Q: The target here is the chi subunit of DNA polymerase III from a member of the Syntrophobacteraceae, possibly one domain of it. The binder is a 68-residue minibinder.

Target: METQMLFVETTAQEQRRDLCRWVERFVDEGRRVFVWTGSTMSAQQLDGLLWSFSKQSFVPHRIVADPADGESAPEPVLIGWVLPSHGRLHVLVCDETPDLAAAPPCDVIVHFVPMDDPLKREGSRRLWTAAKEMGYAVRHVPKEPASSSANATRRVPSP

Starting binder: NREELLKELEEFLKENGISDEVVSLLKEYAKTGNFYFKKEAHERMSEKEFAVLMRGRKVFQGFLKLIQ

Structure prediction before any mutation:
Amino acid sequence: METQMLFVETTAQEQRRDLCRWVERFVDEGRRVFVWTGSTMSAQQLDGLLWSFSKQSFVPHRIVADPADGESAPEPVLIGWVLPSHGRLHVLVCDETPDLAAAPPCDVIVHFVPMDDPLKREGSRRLWTAAKEMGYAVRHVPKEPASSSANATRRVPSP
Amino acid sequence: NREELLKELEEFLKENGISDEVVSLLKEYAKTGNFYFKKEAHERMSEKEFAVLMRGRKVFQGFLKLIQ
């Protein structure tokens, strides 16, 4: 089954809120989500943000230090800094630039591209090339105009 | 009317087997929008209660949008 990798345009300031909105969209579609980040501190920040980013959202989640503990977790969203070494993920949402060689088999990978950070943009271009060479179906998601409301919802393009 | 919606929310939750303690927390969340209450409700739910609420999640979020 072919992995789809989304390159989602954002800004440094908006990235984590956009991450929360994408996570919510996947959960609304009935998908299980693994949110990957680089550290325990970042995981704790994302945990808090997923509770607070929208008054009208209920997106239950759990931090997992050991991915094996997440296999039986009832929550649709797991947050961690260690990727599973076995099995397949449905949706992998990356808070930081992923190492594709370390990524487990996934149906969808989401990578955020802060357009106001030239170094991260260049890294994303290299990641795009690497993803194509690994056989991923890469897809660019343009930045939508900023909303005056923090609760603005973006539609996920259909694969 | 907001008070009627809160009563309907309470009935929805209780009909699905959610305990009085968790119902009280979810009602406070619906009334105030304070994320503490939904986080606390999640921490206190049994796995059975959680599974039931997740099946009705869209309905629950619908109540939130109407009440808030």

How does the starting design sit?

A: Binder helices 2, 3 and 4 cover a target loop running from S54 to P60, along with W51 and S52 beside it. Binder Y29 and K38 hydrogen-bond to the loop's backbone, while binder F35, K38, K39 and H42 lie against target W51. On helix 4, binder F50 and M54 meet target prolines, L53 and F60 meet target F58, and R57 forms a salt bridge with target D28. Everything here, from the structures to the effects on binding, is computed by a structure prediction model, not measured.

Q: Step 1 combines two mutations on helix 4, F60S and K65T. What happens?

A: The modelled interaction gets much weaker, so the starting design stays the parent. Binder F60 loses its contact with target F58, and K65 loses its contact with target Q56; neither replacement touches the target steadily. Small, polar serine probably cannot replace an aromatic ring beside F58, but the pair doesn't separate the two effects.

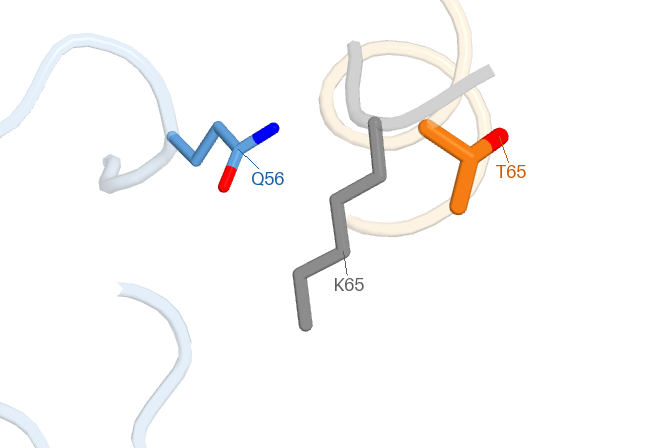
K65T near target Q56, with the old side chain in gray, the new one in orange and the target in blue. Each close-up shows one of several predicted models, with close polar atoms joined by dashes; the text goes by what most predictions agree on, which may be fewer bonds.

Q: Step 2 tries K65E alone on that parent. Does reversing the charge matter?

A: Computed binding stays about level, and the parent is kept. Glutamate still rests against target Q56, as lysine did. Q56 is uncharged, which may be why either sign is tolerated. Elsewhere, binder Y29 loses its hydrogen bond to the backbone of S57.

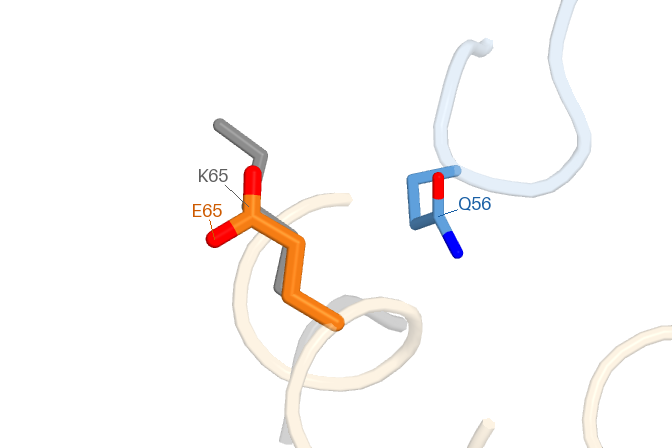
K65E beside target Q56.

Q: Step 3 is H42N, on helix 3. How does it fare?

A: It is predicted to diminish binding, and the parent stands. Binder H42 touches target W51 and E75 and hydrogen-bonds to E75. Asparagine keeps W51 but swaps E75 for P60 and the backbone of H61. Losing the partner for acidic E75 is a likely cost.

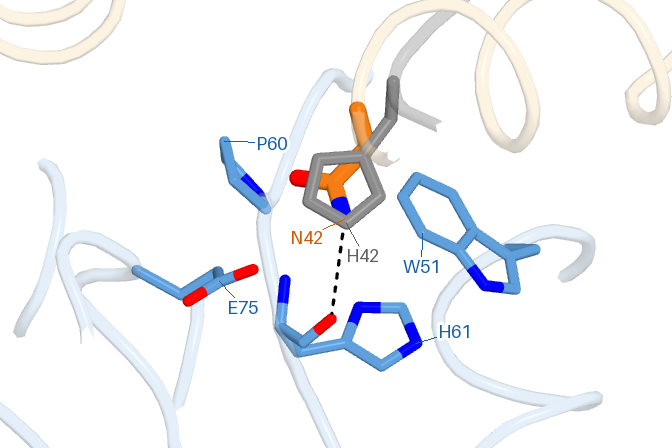
H42N among target residues W51, P60, H61 and E75.

Q: Step 4 pairs Y29A on helix 2 with Q68N at the C-terminal end. What is the result?

A: The variant is less likely to bind, by the model, and is not carried forward. Binder Y29 hydrogen-bonds to the backbone of target K55 and S57 and lies on K55; alanine does none of this. Residue 68 goes from a marginal contact to none. Alanine has no hydroxyl to hydrogen-bond with, which probably hurts, though Q68N may contribute.

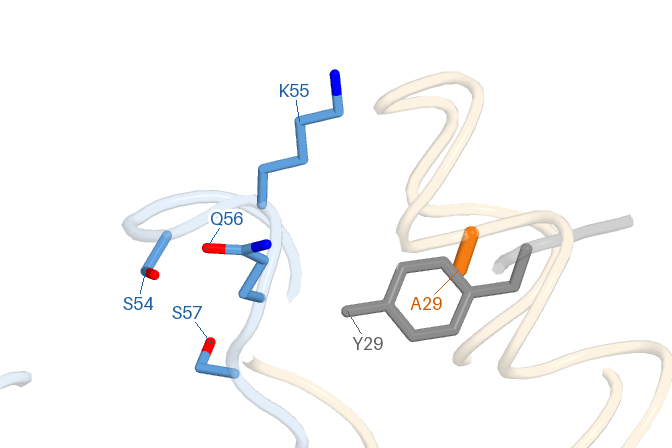
Y29A by target loop residues S54, K55, Q56 and S57.

Q: Step 5 joins E11A on helix 1 to L53M on helix 4. Where does that lead?

A: It is predicted to boost binding, so the design with both mutations becomes the parent. Binder residue 11 has no steady target contact before or after. At position 53, methionine stays against target F58 as leucine did, and nearby K58 gains a hydrogen bond to the backbone of D28. Flexible, nonpolar methionine may suit F58, but the gain can't be assigned to either mutation.

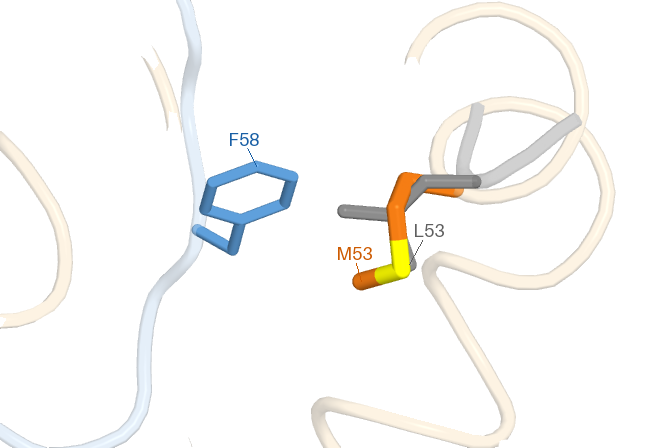
L53M against target F58.

Q: On this new parent, step 6 makes Y29F and M53Q. What does the model say?

A: The complex is strongly destabilized in the prediction, and the parent is unchanged. Phenylalanine still lies on target K55 but loses tyrosine's hydrogen bonds to the loop backbone, as it has no hydroxyl. Glutamine still touches target F58, though a polar group is probably a poorer match there. Binder K58 also loses D28. The two mutations' shares are unknown.

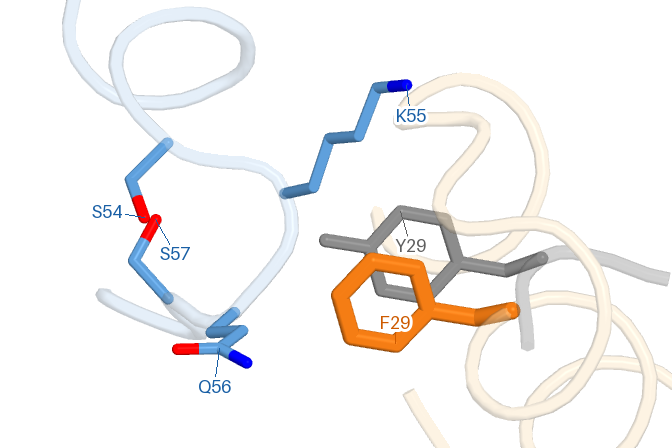
Y29F over target residues S54, K55, Q56 and S57.

Q: Step 7 is Q61K, on helix 4. What does the added charge do?

A: The predicted strength hardly moves, and the parent remains. Binder Q61 touches target S57 and hydrogen-bonds to the backbone of F58. Lysine gives that up for salt bridges with target E24 and D28, while binder K58 lets go of D28. New charge pairs may simply offset what is lost.

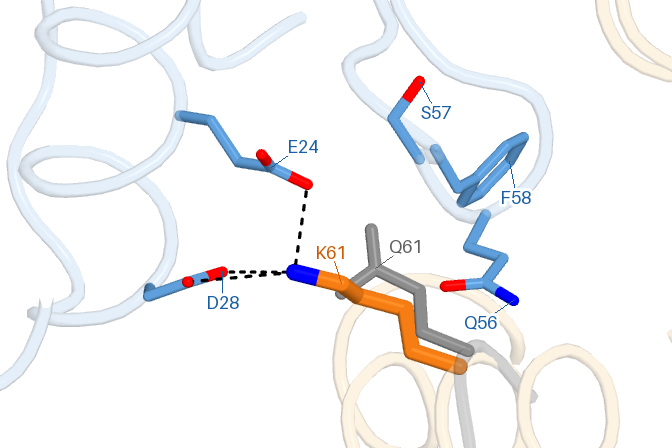
Q61K near target residues E24, D28, Q56, S57 and F58.

Q: Step 8 changes two neighbours, R57E and K58Y. How does the design respond?

A: Computed binding goes down sharply, and the parent holds. Binder R57 pairs with target D28 and also touches V27 and F58; K58 reaches D28 too. The model can't place the variant with confidence, so its contacts can't be read. Glutamate carries the same charge as D28 and would be expected to repel it, but K58Y may share the blame.

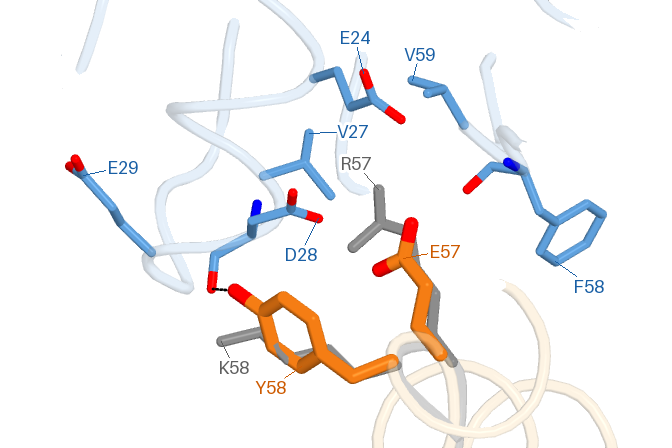
R57E and K58Y by target residues E24, V27, D28, E29, F58 and V59.

Q: Step 9 returns to position 42 with H42Q. Does a longer amide behave differently from asparagine?

A: No: the modelled interaction gets weaker again, and the parent stays. Like asparagine, glutamine keeps target W51 but trades E75 for P60 and the backbone of H61. This fits the idea that the link to acidic E75 matters.

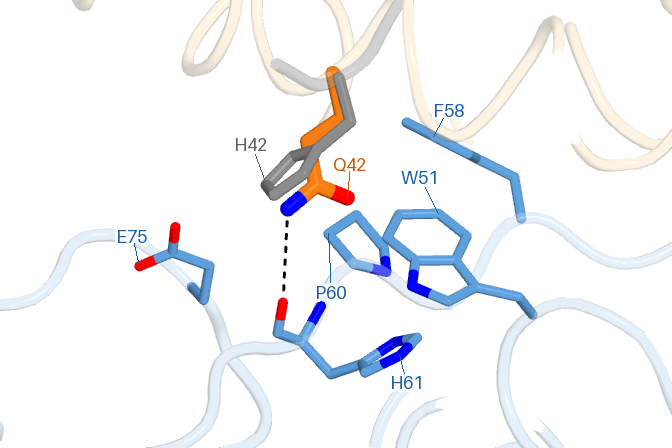
H42Q among target residues W51, F58, P60, H61 and E75.

Q: Step 10 combines R57K with K65Q. Is keeping the positive charge at position 57 enough?

A: Not in this pairing: the variant is far less likely to bind, by the model, and the parent is kept. Lysine still forms salt bridges, with target E24 and D28, and still hydrogen-bonds to the backbone of F58. Glutamine at 65 only grazes Q56. The surviving contacts don't explain so large a drop, and the two mutations aren't separated.

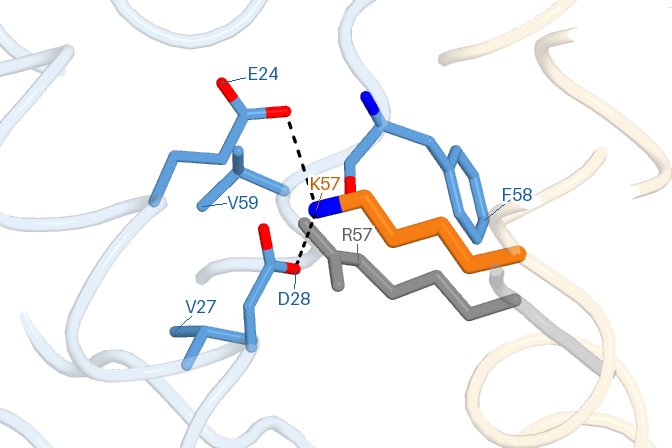
R57K facing target residues E24, V27, D28, F58 and V59.

Q: Step 11 puts Y29E together with K39R. What follows?

A: It is predicted to destabilize the complex, so the parent carries on. Glutamate at 29 has only a marginal contact with target K55 and none of tyrosine's backbone hydrogen bonds. Arginine at 39 stays on target W51, as lysine did. The loss at 29 is the likelier cause, though K39R is not tested alone.

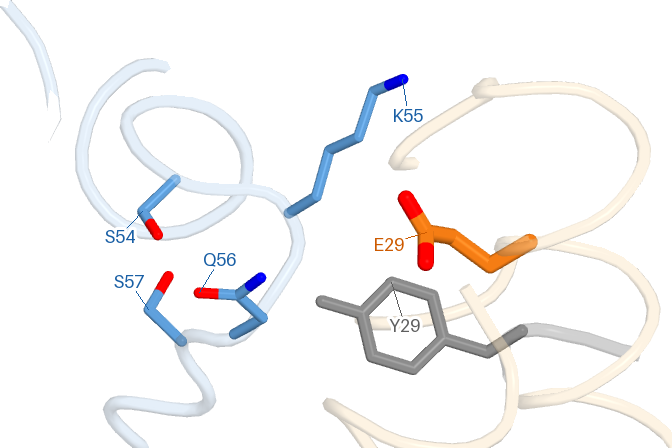
Y29E near target residues S54, K55, Q56 and S57.

Q: Step 12 makes R57I alone. Can a nonpolar side chain serve here?

A: Computed binding falls, and the parent is retained. Isoleucine still touches target F58 but loses the salt bridge with D28, the backbone hydrogen bond and the contact with V27. An uncharged side chain cannot answer D28's negative charge, which probably accounts for part of the loss.

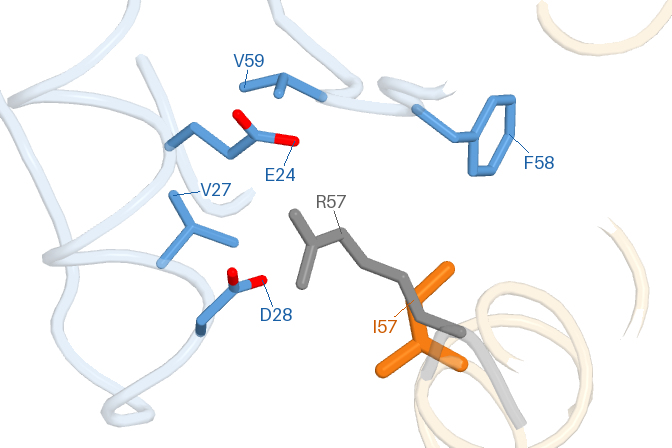
R57I near target residues E24, V27, D28, F58 and V59.

Q: Step 13 is K38R, on helix 3, where the charge stays the same. Does the model treat the two as equivalent?

A: Far from it: predicted binding is greatly diminished, and the parent stays. Binder K38 hydrogen-bonds to the backbone of target W51, S54 and S57. Arginine keeps W51 and S57 but loses S54, while adding contact with F58. Charge can't be the reason; arginine's bulkier head may fit less well.

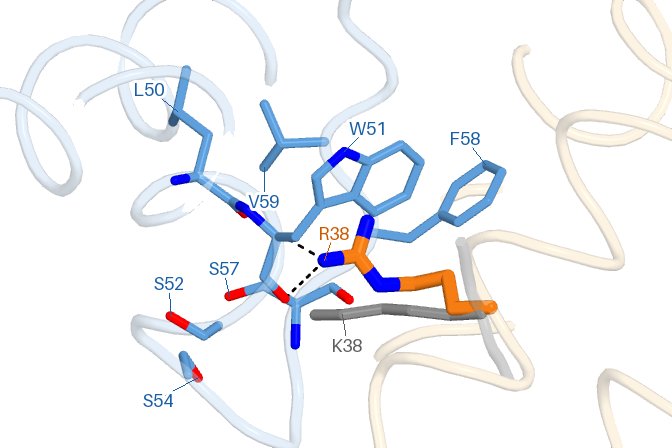
K38R by target residues L50, W51, S52, S54, S57, F58 and V59.

Q: Step 14 is F60L, trading an aromatic side chain for an aliphatic one. What changes?

A: Very little: the model rates the two about equally, and the parent is kept. Leucine remains against target F58, though binder M53 loses its own contact there. Both side chains are large and nonpolar, which seems to be enough at this spot.

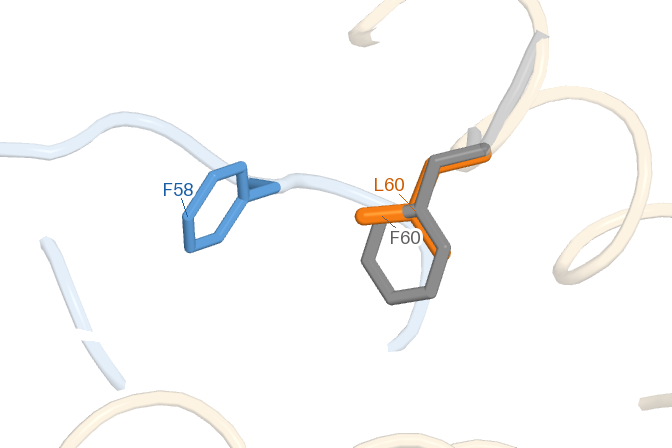
F60L against target F58.

Q: Step 15 repeats R57I and adds L64Q. How does the pair do?

A: The modelled interaction gets much weaker, and the parent stands. The model doesn't place this variant confidently, so contacts offer no guide. R57I alone costs less, which suggests that replacing nonpolar L64, which lies on target Q56, adds harm.

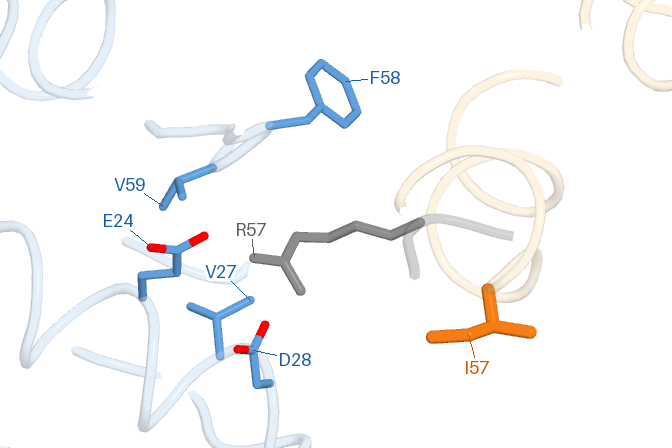
R57I with the variant laid onto the parent's pose, near target residues E24, V27, D28, F58 and V59.

Q: Step 16 tries R57K again, now with F50H. What is the outcome?

A: The complex is predicted to be far less stable, so the parent remains. Histidine at 50 keeps target P74 and E75 but loses P60, perhaps because it is more polar than phenylalanine. Lysine at 57 keeps arginine's contacts and adds a salt bridge with E24. Once more, R57K isn't isolated.

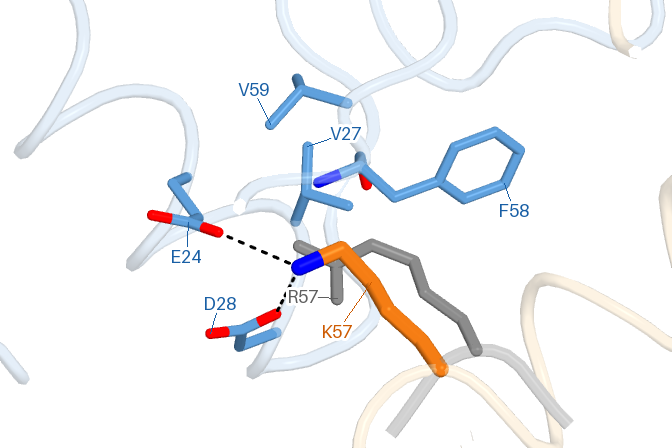
R57K near target residues E24, V27, D28, F58 and V59.

Q: Step 17 is Q61A. What does trimming this side chain do?

A: It lowers computed binding severely, and the parent is unchanged. Alanine has no steady target contact. Yet Q61K also gives up glutamine's contacts with S57 and F58 at no clear cost, so their loss alone isn't a full explanation. Alanine may simply be too small here.

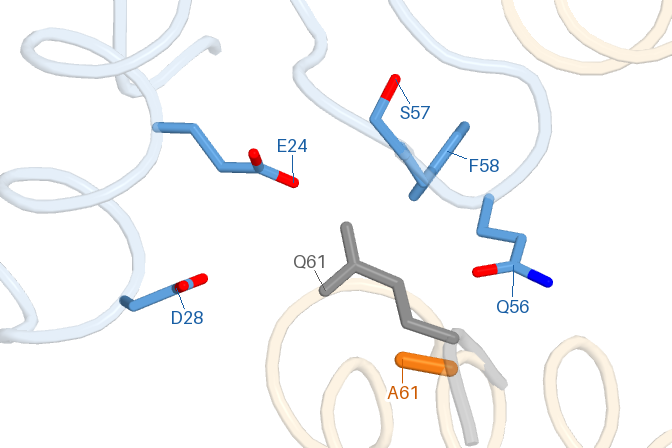
Q61A by target residues E24, D28, Q56, S57 and F58.

Q: Step 18 is Q61V, at the same position. How does valine compare?

A: The variant is more likely to bind, by the model, and becomes the parent. Valine only brushes target Q56 and F58, without glutamine's hydrogen bond. Elsewhere, binder K38 gains a hydrogen bond to S57, and Q68 settles on K55. K38 gains the same bond with Q61A, so that can't be the whole story; valine's extra nonpolar bulk may help.

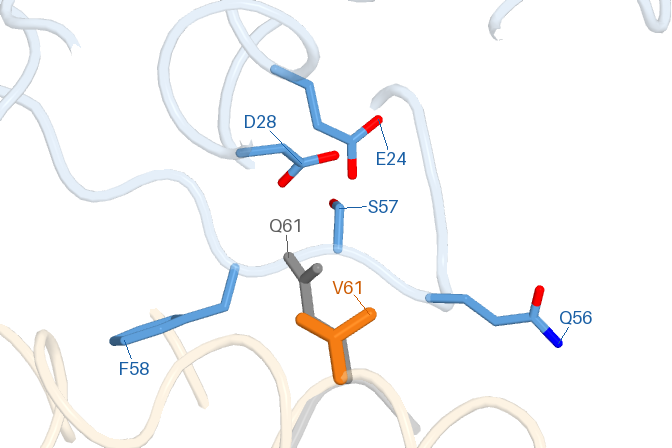
Q61V by target residues E24, D28, Q56, S57 and F58.

Q: On the valine-bearing parent, step 19 makes M53V and R57Q. What results?

A: Binding is predicted to drop steeply, and the parent is kept. Valine at 53 leaves target F58 for W51. Glutamine at 57 still touches F58 but loses the salt bridge with D28, as expected for an uncharged side chain. The pair leaves each share open.

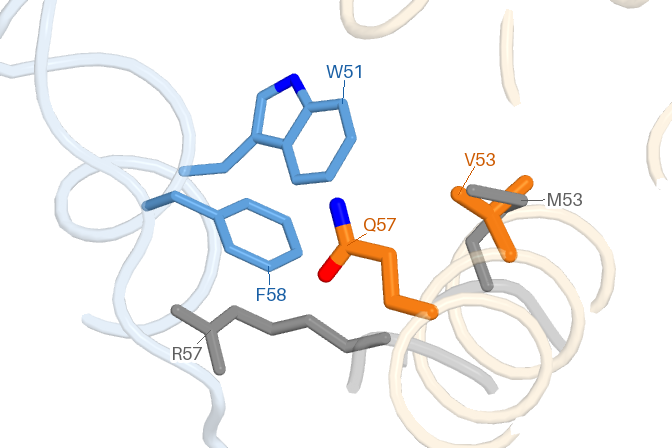
M53V and R57Q near target W51 and F58, with the old binder laid onto the new pose.

Q: Which design is best overall, then?

A: It is the parent from step 18, carrying E11A, L53M and Q61V, and it is predicted to bind better than the start.

Final binder: NREELLKELEAFLKENGISDEVVSLLKEYAKTGNFYFKKEAHERMSEKEFAVMMRGRKVFVGFLKLIQ

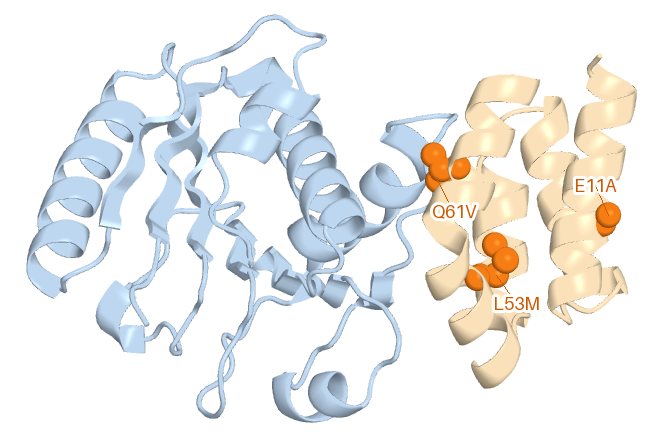
The whole final complex, with the target in pale blue, the binder in pale orange and the side chains changed from the start as orange spheres.

Q: What does this target want from a binder?

A: The predictions favor arginine at 57, facing target D28. Isoleucine alone is worse, and lysine, glutamine and glutamate fail only in company, so their own costs are uncertain. They favor lysine at 38, where even arginine does badly, and histidine at 42, within reach of E75. Tyrosine at 29 looks valuable for its hydrogen bonds to the loop backbone, though every replacement there comes with a second mutation.

Around target F58, large nonpolar side chains look best: phenylalanine or leucine at 60, and probably methionine at 53. Phenylalanine at 50 and leucine at 64 also seem worth keeping, with less certainty. Position 61 accepts glutamine or lysine and favors valine, but not alanine. Position 65 is tolerant, at least of glutamate.

What to avoid, by these predictions, is removing the positive charge opposite D28, shrinking the side chain at 61, or assuming that a similar residue will do at 38 or 42.